Researcher: One glutamate stands out on this target: an acidic side chain on a helix, with an aspartate close by and a greasy leucine within reach of the same binder loop. The target is the TrfB transcriptional repressor protein domain-containing protein from Xenorhabdus vietnamensis, possibly one domain of it, and the binder is a nanobody of 125 residues. Here are the two chains, each numbered straight through from its first residue.

Target sequence: MKMAQKRQITQDEWERILPAIKARFSDSTTEIGYSVFVKGERQIDVAAQMGVTKQNVGLASKAIWTF

Starting nanobody: QVQLVESGGGSVQAGGSLRLSCAASGSISNIYIMGWFRQAPGKEREGVAALRVHIGTTYYANSVKGRFTVSLDNAKNTVYLQMNSLKPEDTALYYCAAADRPVKGPLRPSAYDYWGQGTQVTVSA

A model of the two together, with the target as the first chain:
Amino acid sequence: MKMAQKRQITQDEWERILPAIKARFSDSTTEIGYSVFVKGERQIDVAAQMGVTKQNVGLASKAIWTF
Amino acid sequence: QVQLVESGGGSVQAGGSLRLSCAASGSISNIYIMGWFRQAPGKEREGVAALRVHIGTTYYANSVKGRFTVSLDNAKNTVYLQMNSLKPEDTALYYCAAADRPVKGPLRPSAYDYWGQGTQVTVSA
């Protein structure tokens, strides 16, 4: 079992904040936030899935986490 | 692997309504988006409506806004397309499609990996 702590959000928490996230961020950024924080996907894997850079995924993730 | 099965197609007079269903099965836990596409004879397949499963956002082609509604029943893993105020130009073979990754172009056919066999919708004047 990995000891590293991930930034994660439960599905219930996601549903509560989702309207505010959608009001602030693009659909792409919102989907990235779901993949990273709710599903726990690694940023590099999300980047590959979407055909964008890991830097793009990192910026989107940070924007949502600090929101 | 995801399997998609459309149903609900048929013939209707202009002004009528139909509801299409698309049941998803297989490895469906990671479906991010489901969409409806249509293709009339001699034309390119075009996006009609789409729904992002995890964030609830819906998208519509301009030609169908206000007349068509896409919705999802998570309990049945089924997406619906309610088509109201149908016109002869809506006549086409309608396809359900899905992707198991986040996508940028929800109404672009190239964004989708899984496709149904299609269901025919015919609208007579």
């Amino acid at each position: 079992m990995k000891m590293a702590q991930k930034r994660q959000i439960t599905q219930d928490e996601w549903e509560r904040i989702l309207p505010a996230i959608k009001a602030r961020f693009s659909d792409s950024t919102t989907e990235i936030g779901y993949s990273v924080f709710v599903k726990g996907e690694r940023q590099i894997d999300v980047a590959a899935q979407m055909g964008v850079t890991k830097q793009n995924v990192g910026l989107a993730s940070k924007a949502i986490w600090t929101f | 692997q995801v399997q998609l099965v459309e149903s609900g197609g048929g013939s209707v007079q202009a002004g009528g309504s139909l509801r299409l269903s698309c049941a998803a099965s297989g490895s469906i836990s990671n479906i991010y988006i489901m969409g409806w596409f249509r293709q009339a004879p001699g034309k390119e397949r075009e996006g009609v409506a789409a729904l992002r499963v995890h964030i609830g956002t819906t998208y519509y082609a301009n030609s169908v806004k206000g007349r068509f509604t896409v919705s999802l029943d998570n309990a049945k893993n089924t997406v619906y397309l309610q088509m109201n105020s149908l016109k002869p130009e809506d006549t086409a073979l309608y396809y359900c499609a899905a992707a198991d990754r986040p996508v940028k172009g929800p109404l672009r056919p190239s964004a989708y990996d899984y496709w149904g066999q299609g269901t025919q919708v015919t609208v007579s004047a």

How does the binder meet that glutamate?

Modeller: It is the target's Glu31, and the binder's Arg52, in CDR2, forms a salt bridge with it. Ile55, also in CDR2, packs on the target's Leu18, Asp27, Thr30 and Glu31, while its backbone hydrogen-bonds to Lys22. His54 packs on and hydrogen-bonds to Tyr34, and Tyr59 hydrogen-bonds to Asp27. From CDR1, Ser29 (through its backbone) and Asn30 reach Lys39, and Tyr32 reaches Ser35. From CDR3, Arg101 lies on Gln49 and Pro102 on Met50. Every structure and every verdict here is computed: the labels reflect how good the interface is predicted to be, and no experiment backs them.

Researcher: Take Lys104Leu first. Lys104 is in CDR3 and only grazes the target's Met50 and Val52. Does the mutation disrupt the binder's predicted association with the target?

Modeller: Yes, association is predicted to be disrupted, so the starting design remains the best design so far. The model finds no dependable placement for this variant, which leaves no new contacts to read. Lys104 had so little contact to lose that the contacts don't explain the result.

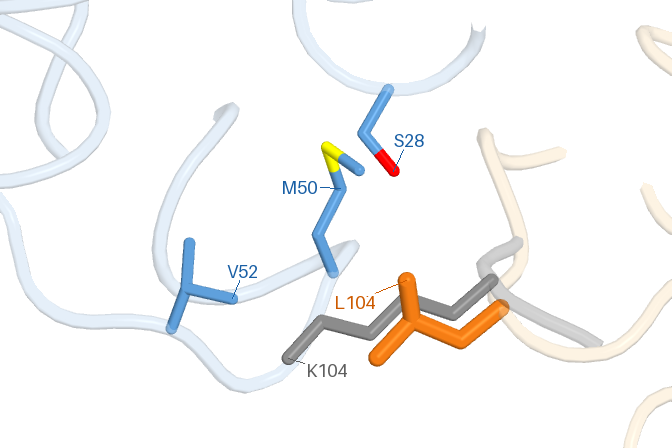
Lys104Leu laid onto the earlier design's pose, near the target's Ser28, Met50 and Val52; old side chain gray, new one orange, target residues blue. Each close-up shows one of several predicted models, with close polar atoms joined by dashes; only those that persist from model to model count as bonds in the text.

Researcher: Now Ile55Arg + Gly56Asp + Pro102Trp. Ile55 has the packing and backbone bond you described, Gly56 beside it brushes Lys22, and Pro102 sits on Met50. What is the predicted verdict?

Modeller: Detrimental, by prediction, and the starting design stands. Again the variant has no pose reliable enough to interpret. One likely factor is that arginine puts a charge where isoleucine packed on Leu18, but three mutations came together and the blame can't be divided.

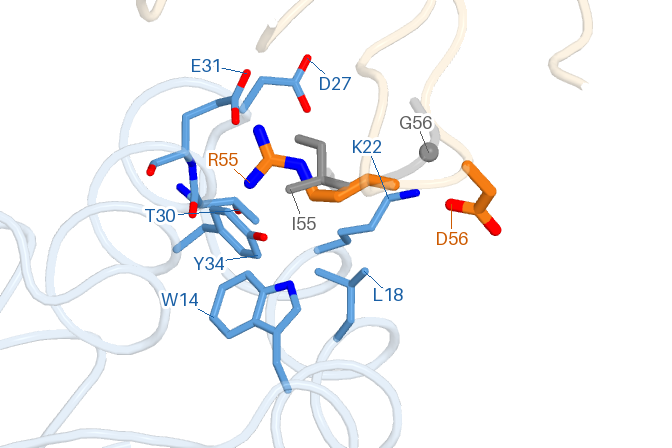
Ile55Arg and Gly56Asp laid onto the earlier design's pose, with the target's Trp14, Leu18, Lys22, Asp27, Thr30, Glu31 and Tyr34.

Researcher: Ile55Met isolates that position and keeps it nonpolar. The old residue packs on Leu18, Asp27, Thr30 and Glu31. Is this variant predicted better, worse or a tie?

Modeller: Worse, on the predictions, so Ile55 stays. The methionine variant isn't placed with confidence either. Since both side chains are nonpolar, the difference probably lies in shape: methionine is longer and more flexible than the compact, branched isoleucine.

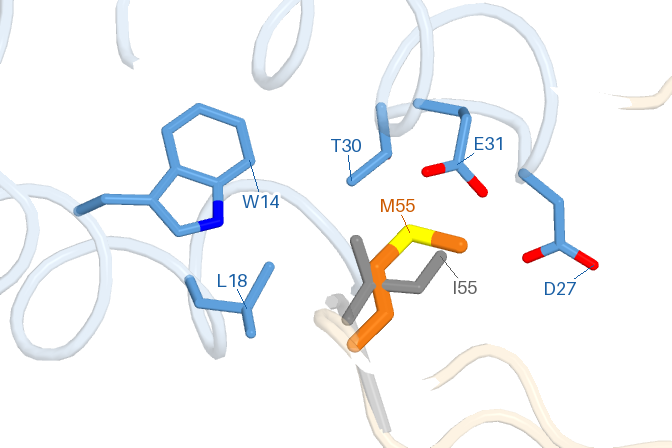
Ile55Met beside the target's Trp14, Leu18, Asp27, Thr30 and Glu31.

Researcher: In CDR1, Asn30Trp replaces a small polar residue that hydrogen-bonds to the target's Lys39. Does it disrupt the modelled association?

Modeller: No, association is predicted to be essentially unaffected, and the starting design is kept. Trp30 merely brushes Lys39, so the hydrogen bond is gone. Elsewhere Arg52 loses its packing and salt bridge with Glu31, while Tyr32 now packs on Glu31. That new packing may compensate in part, though the contacts don't fully account for a tie.

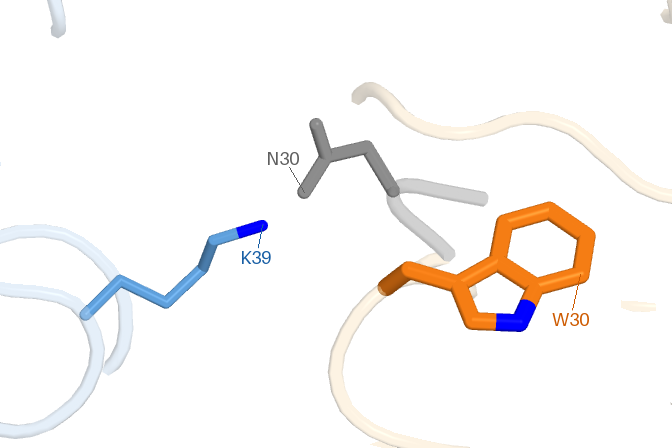
Asn30Trp beside the target's Lys39.

Researcher: His54Tyr swaps one ring for another in CDR2. His54 packs on the target's Tyr34 and hydrogen-bonds to it. The predicted verdict?

Modeller: Neutral, as far as the model can tell, so histidine stays. Tyr54 still packs on Tyr34, and its backbone gains a hydrogen bond to Trp14. In exchange, the Ser29 backbone bond to Lys39 and the Arg101 packing on Gln49 disappear. The likely reading is a trade: an aromatic ring is retained against Tyr34, with gains and losses around it.

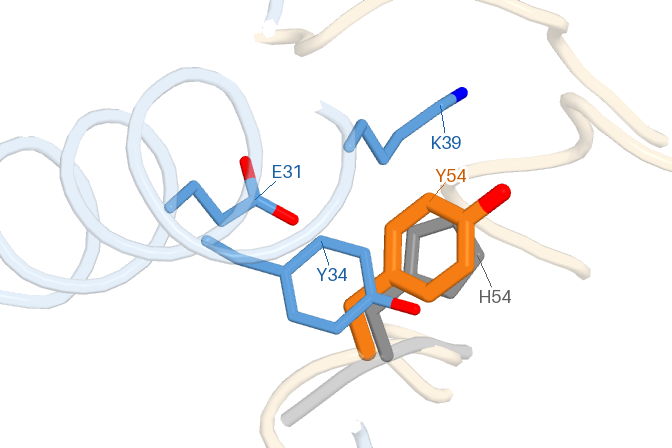
His54Tyr with the target's Glu31, Tyr34 and Lys39.

Researcher: Thr57Ser is a small change, also in CDR2. Thr57 lightly touches the target's Lys22 and Asp27. Better, worse or a tie?

Modeller: Better, by prediction, and this variant becomes the best design so far. Ser57 hydrogen-bonds to both Lys22 and Asp27, and Tyr32 now packs on Tyr34 and Ser35. Both residues carry a hydroxyl, so serine's smaller size probably lets it settle more easily between those two charged neighbours.

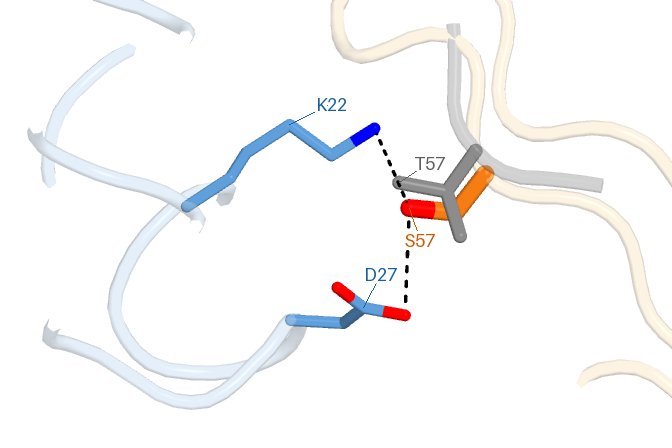
Thr57Ser beside the target's Lys22 and Asp27.

Researcher: With Ser57 in place, try Ser29Ile + Ile55Met + Lys104Pro. Ser29 grazes Lys39, Ile55 packs on Leu18, Asp27 and Thr30 with its backbone bonded to Lys22, and Lys104 packs on Val52. Does this disrupt the predicted association?

Modeller: Yes, it is predicted to be strongly disrupted, and the Ser57 design carries on unchanged. No trustworthy pose emerges. Ile55Met was already unfavourable alone in the starting design, so it may contribute here, but the trio doesn't show how much each mutation matters.

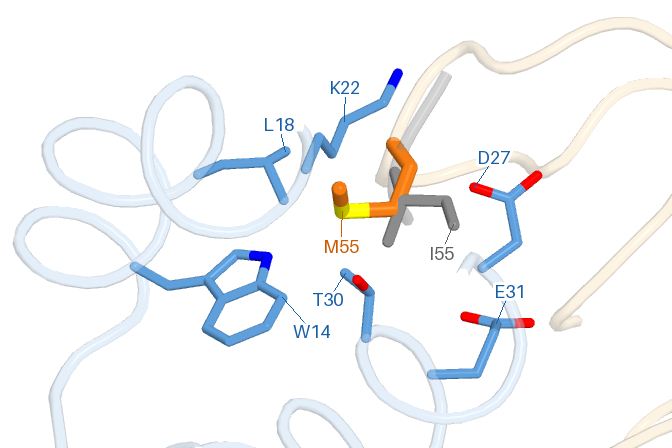
Ile55Met laid onto the earlier design's pose, with the target's Trp14, Leu18, Lys22, Asp27, Thr30 and Glu31.

Researcher: Next, Ser57Thr + Tyr59Trp + Pro102Phe. The first restores the original threonine, giving up a serine bonded to Lys22 and Asp27. Tyr59 packs on Asp27 and hydrogen-bonds to it, and Pro102 packs on Gln49 and Met50. Verdict?

Modeller: Strongly detrimental, the predictions say, so none of the three is carried forward. The model can't settle this variant on the target. All three new side chains are larger than the old ones, and crowding is a plausible cause, though which mutation matters most is unresolved.

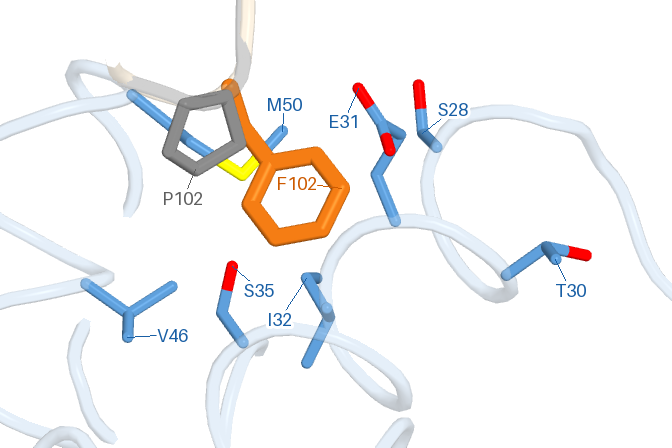
Pro102Phe laid onto the earlier design's pose, around the target's Ser28, Thr30, Glu31, Ile32, Ser35, Val46 and Met50.

Researcher: Back to the glutamate, with Arg52Tyr alone. Arg52 holds the salt bridge to Glu31. How would you tag it?

Modeller: Worse, and by a large margin in the predictions; Arg52 stays. The tyrosine variant has no confident placement. The likely reason is charge, since tyrosine can't form a salt bridge with Glu31. That may not be everything, because the Asn30Trp variant lost the same bridge in its model and still tied.

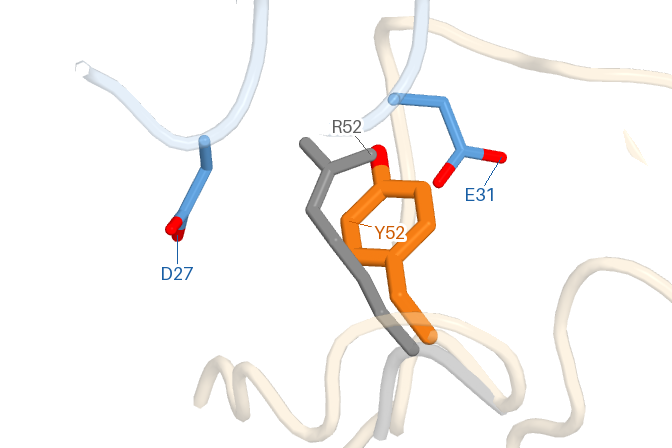
Arg52Tyr beside the target's Asp27 and Glu31.

Researcher: Then His54Ala + Gly56Gln + Tyr59Asn, all in CDR2. His54 packs on Tyr34, Gly56 just reaches Lys22, and Tyr59 packs on and hydrogen-bonds to Asp27. Does the set disrupt the modelled association?

Modeller: Yes, severely, according to the predictions, and the Ser57 design is still the one to build on. There is no reliable pose to inspect. Alanine and asparagine both lack the rings they replace, so lost packing is a reasonable suspicion, but the three effects can't be separated.

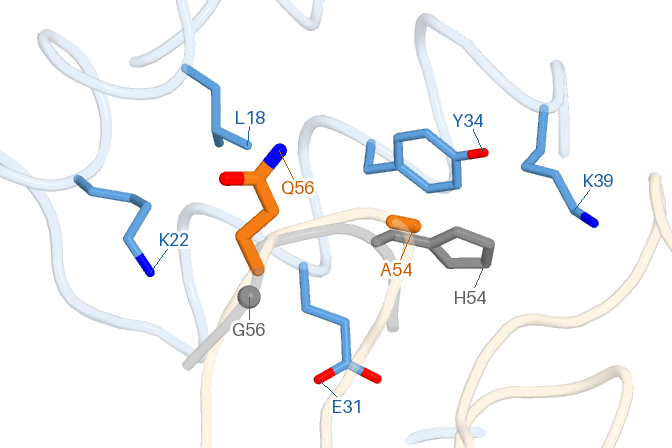
His54Ala and Gly56Gln near the target's Leu18, Lys22, Glu31, Tyr34 and Lys39.

Researcher: Gly56Arg puts a long, positive side chain where glycine has none. Gly56 makes only slight contact with Lys22, which is positive too. The predicted verdict?

Modeller: Beneficial, by prediction, and Arg56 joins Ser57 in the best design so far. Arg56 forms a salt bridge with the target's Glu15, and its backbone hydrogen-bonds to Lys22. The His54 backbone also bonds to Trp14, and Pro102 packs on Glu31, while Arg101 loses its hydrogen bond to the Gln49 backbone. Opposite charges meeting at Glu15 are the likely source of the gain.

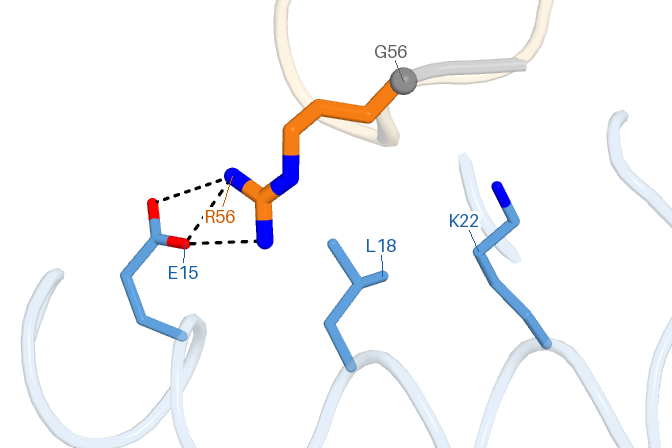
Gly56Arg with the target's Glu15, Leu18 and Lys22.

Researcher: Onto that design, Tyr32Arg + Tyr59Asn + Pro102Leu. Tyr32 packs on Glu31, Tyr34 and Ser35 and hydrogen-bonds to Ser35, Tyr59 hydrogen-bonds to Asp27, and Pro102 packs on Glu31, Gln49 and Met50. Better, worse or a tie?

Modeller: Worse, in the model's estimate, so the Arg56 design is retained. Here the contacts can be read. Arg32 keeps a hydrogen bond to Ser35 and adds a salt bridge with Glu41. Asn59 has no steady contact, and Leu102 keeps Glu31 and Met50 but not Gln49. Ile55 gains Glu31 but loses Leu18, and Ser57 loses its bond to Lys22. The new charge pair probably doesn't repay those losses, though no single mutation can be blamed.

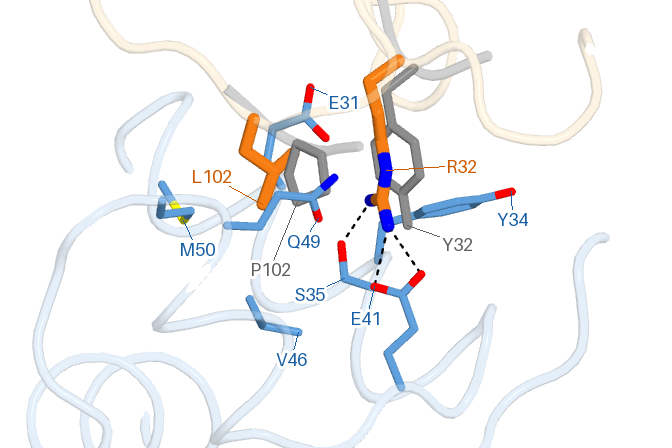
Tyr32Arg and Pro102Leu with the target's Glu31, Tyr34, Ser35, Glu41, Val46, Gln49 and Met50.

Researcher: His54Phe + Val103Ala + Lys104Leu brings back the leucine from the first variant. His54 packs on and hydrogen-bonds to Tyr34, with its backbone on Trp14. Val103 barely meets Met50, and Lys104 packs on Val52. Does this disrupt the predicted association?

Modeller: No, association is predicted to be promoted, and all three mutations are carried forward. Phe54 keeps the backbone bond to Trp14 and packs on Tyr34 and Lys39. Ala103 lightly touches Glu31 and Met50, Leu104 packs on Met50, and Arg52 adds packing on Glu31. Nonpolar side chains suit the packing on Tyr34 and Met50, which may help, but the credit belongs to the set. Lys104Leu alone looked unfavourable in the starting design, so its effect seems to depend on its surroundings.

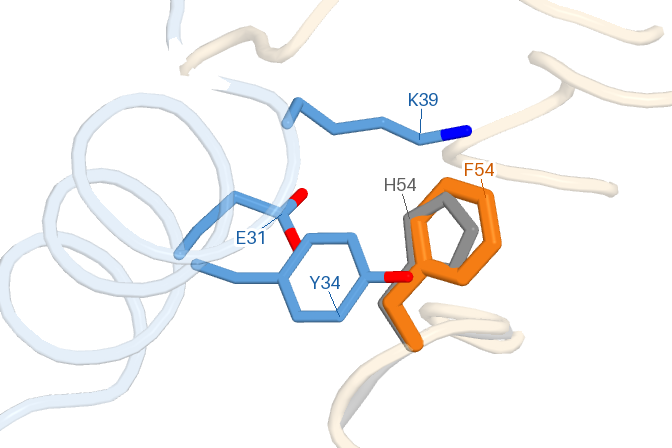
His54Phe beside the target's Glu31, Tyr34 and Lys39.

Researcher: From there, Phe54Tyr + Ile55Tyr + Arg101His. Phe54 packs on Tyr34 and Lys39, Ile55 on Leu18, Asp27, Thr30 and Glu31, and Arg101 on Gln49. Verdict?

Modeller: Detrimental, and heavily so in the predictions; the Phe54 design is kept. The model offers no dependable pose. Tyrosine is bulkier and more polar than isoleucine, a likely poor match beside Leu18, but the other two mutations may share the blame.

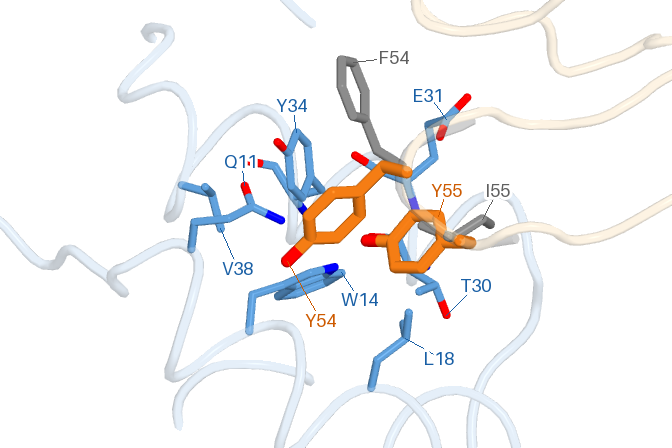
Phe54Tyr and Ile55Tyr laid onto the earlier design's pose, with the target's Gln11, Trp14, Leu18, Thr30, Glu31, Tyr34 and Val38.

Researcher: Ser57Gly + Tyr59Trp + Ala103Ile? Ser57 hydrogen-bonds to Lys22 and Asp27, Tyr59 to Asp27, and Ala103 slightly touches Glu31 and Met50.

Modeller: Tag it worse, far worse by prediction, with nothing carried forward. Its position on the target stays uncertain. Glycine has no hydroxyl to replace serine's hydrogen bonds, which probably hurts, though the trio leaves each share open.

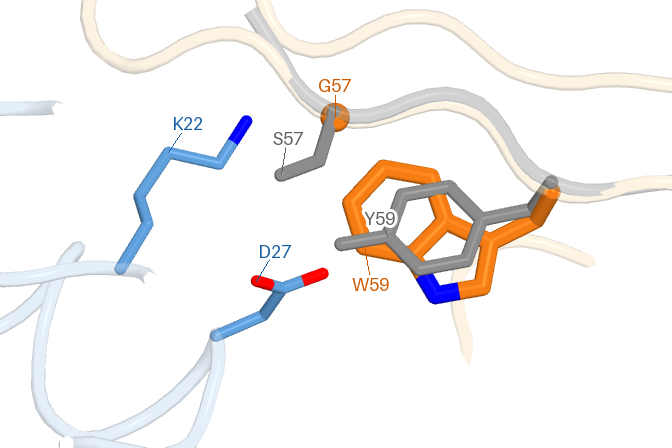
Ser57Gly and Tyr59Trp laid onto the earlier design's pose, beside the target's Lys22 and Asp27.

Researcher: Tyr32Lys + Arg56Lys + Arg101Lys makes all three positions lysine. Tyr32 packs on Glu31 and Ser35 and hydrogen-bonds to Ser35, Arg56 has the Glu15 salt bridge and a backbone bond to Lys22, and Arg101 packs on Gln49. Is association disrupted?

Modeller: Yes, greatly, on the predictions, so the tyrosine and both arginines remain. The variant can't be placed with confidence. Positive charge is preserved at 56 and 101, so the loss of Tyr32's aromatic ring is one plausible cause, but the set doesn't isolate it.

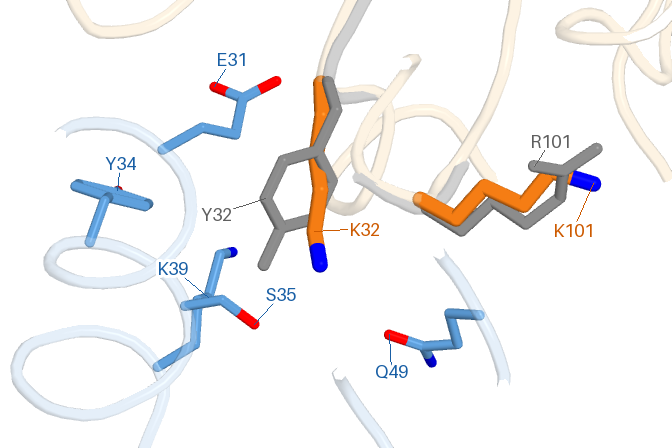
Tyr32Lys and Arg101Lys laid onto the earlier design's pose, with the target's Glu31, Tyr34, Ser35, Lys39 and Gln49.

Researcher: Tyr59Phe removes a single hydroxyl. Tyr59 hydrogen-bonds to Asp27. What verdict does the model give?

Modeller: Detrimental, by a large predicted margin, and Tyr59 stays. No confident pose survives the change. As this mutation stands alone, the inference is fairly direct: phenylalanine keeps the ring but can't make the side-chain hydrogen bond to Asp27.

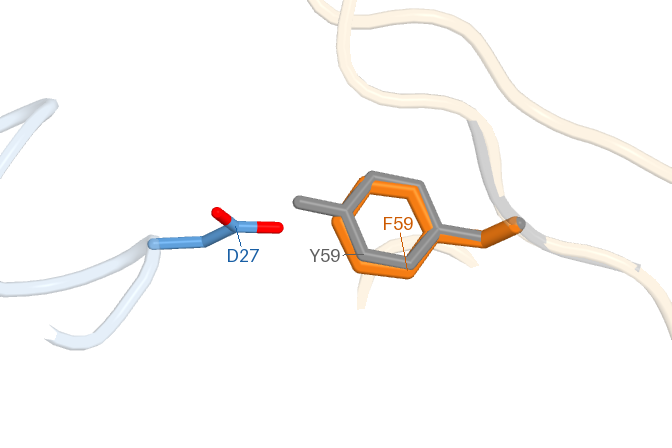
Tyr59Phe laid onto the earlier design's pose, beside the target's Asp27.

Researcher: And Ile33Phe, in CDR1, where Ile33 makes only light contact with Glu31?

Modeller: Worse, again by a wide margin in the predictions, so Ile33 is kept. Phe33 still only skims Glu31, but the whole pose shifts, and both the Arg56 salt bridge with Glu15 and the Arg101 packing on Gln49 are lost. The larger ring probably pushes the binder out of its earlier position.

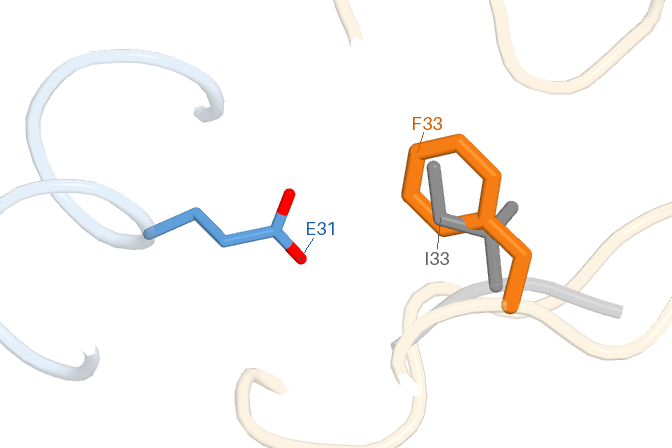
Ile33Phe beside the target's Glu31.

Researcher: Which design ends up on top?

Modeller: The one carrying His54Phe + Gly56Arg + Thr57Ser + Val103Ala + Lys104Leu, which is predicted to be far better than the start.

Final nanobody: QVQLVESGGGSVQAGGSLRLSCAASGSISNIYIMGWFRQAPGKEREGVAALRVFIRSTYYANSVKGRFTVSLDNAKNTVYLQMNSLKPEDTALYYCAAADRPALGPLRPSAYDYWGQGTQVTVSA

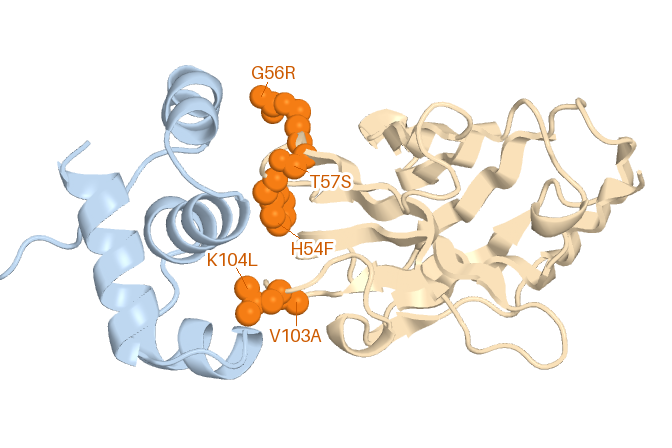
The whole final complex, target pale blue and nanobody pale orange, with the side chains that differ from the start as orange spheres.

Researcher: So what does this target want from a binder?

Modeller: The predictions favor a CDR2 that matches the site residue by residue. Position 59 needs tyrosine, hydroxyl included, for Asp27; phenylalanine alone is predicted to be very costly. Position 52 needs arginine facing Glu31, and tyrosine fares badly there. Position 55 wants compact, branched isoleucine against Leu18 and its neighbours: methionine alone is unfavourable, and arginine and tyrosine appear only in sets that fall. Position 57 favors serine's small hydroxyl, and position 56 favors arginine for Glu15. Position 54 suits an aromatic ring against Tyr34, with phenylalanine in the best set and tyrosine roughly equal to histidine in the starting design.

Researcher: And the other two loops?

Modeller: In CDR1, keep Tyr32 for Glu31 and Ser35, and avoid a bulkier residue at Ile33. Asn30 bonds to Lys39 but looks more tolerant, since tryptophan ties there. In CDR3, keep Arg101 on Gln49 and Pro102 on Glu31, Gln49 and Met50. Replacements at 32, 101 and 102 were modelled only in groups, so that advice is less certain. Leucine at 104 is favored only alongside Phe54 and Ala103, not by itself in the starting design. Above all, avoid trading a well-matched contact for mere bulk or charge.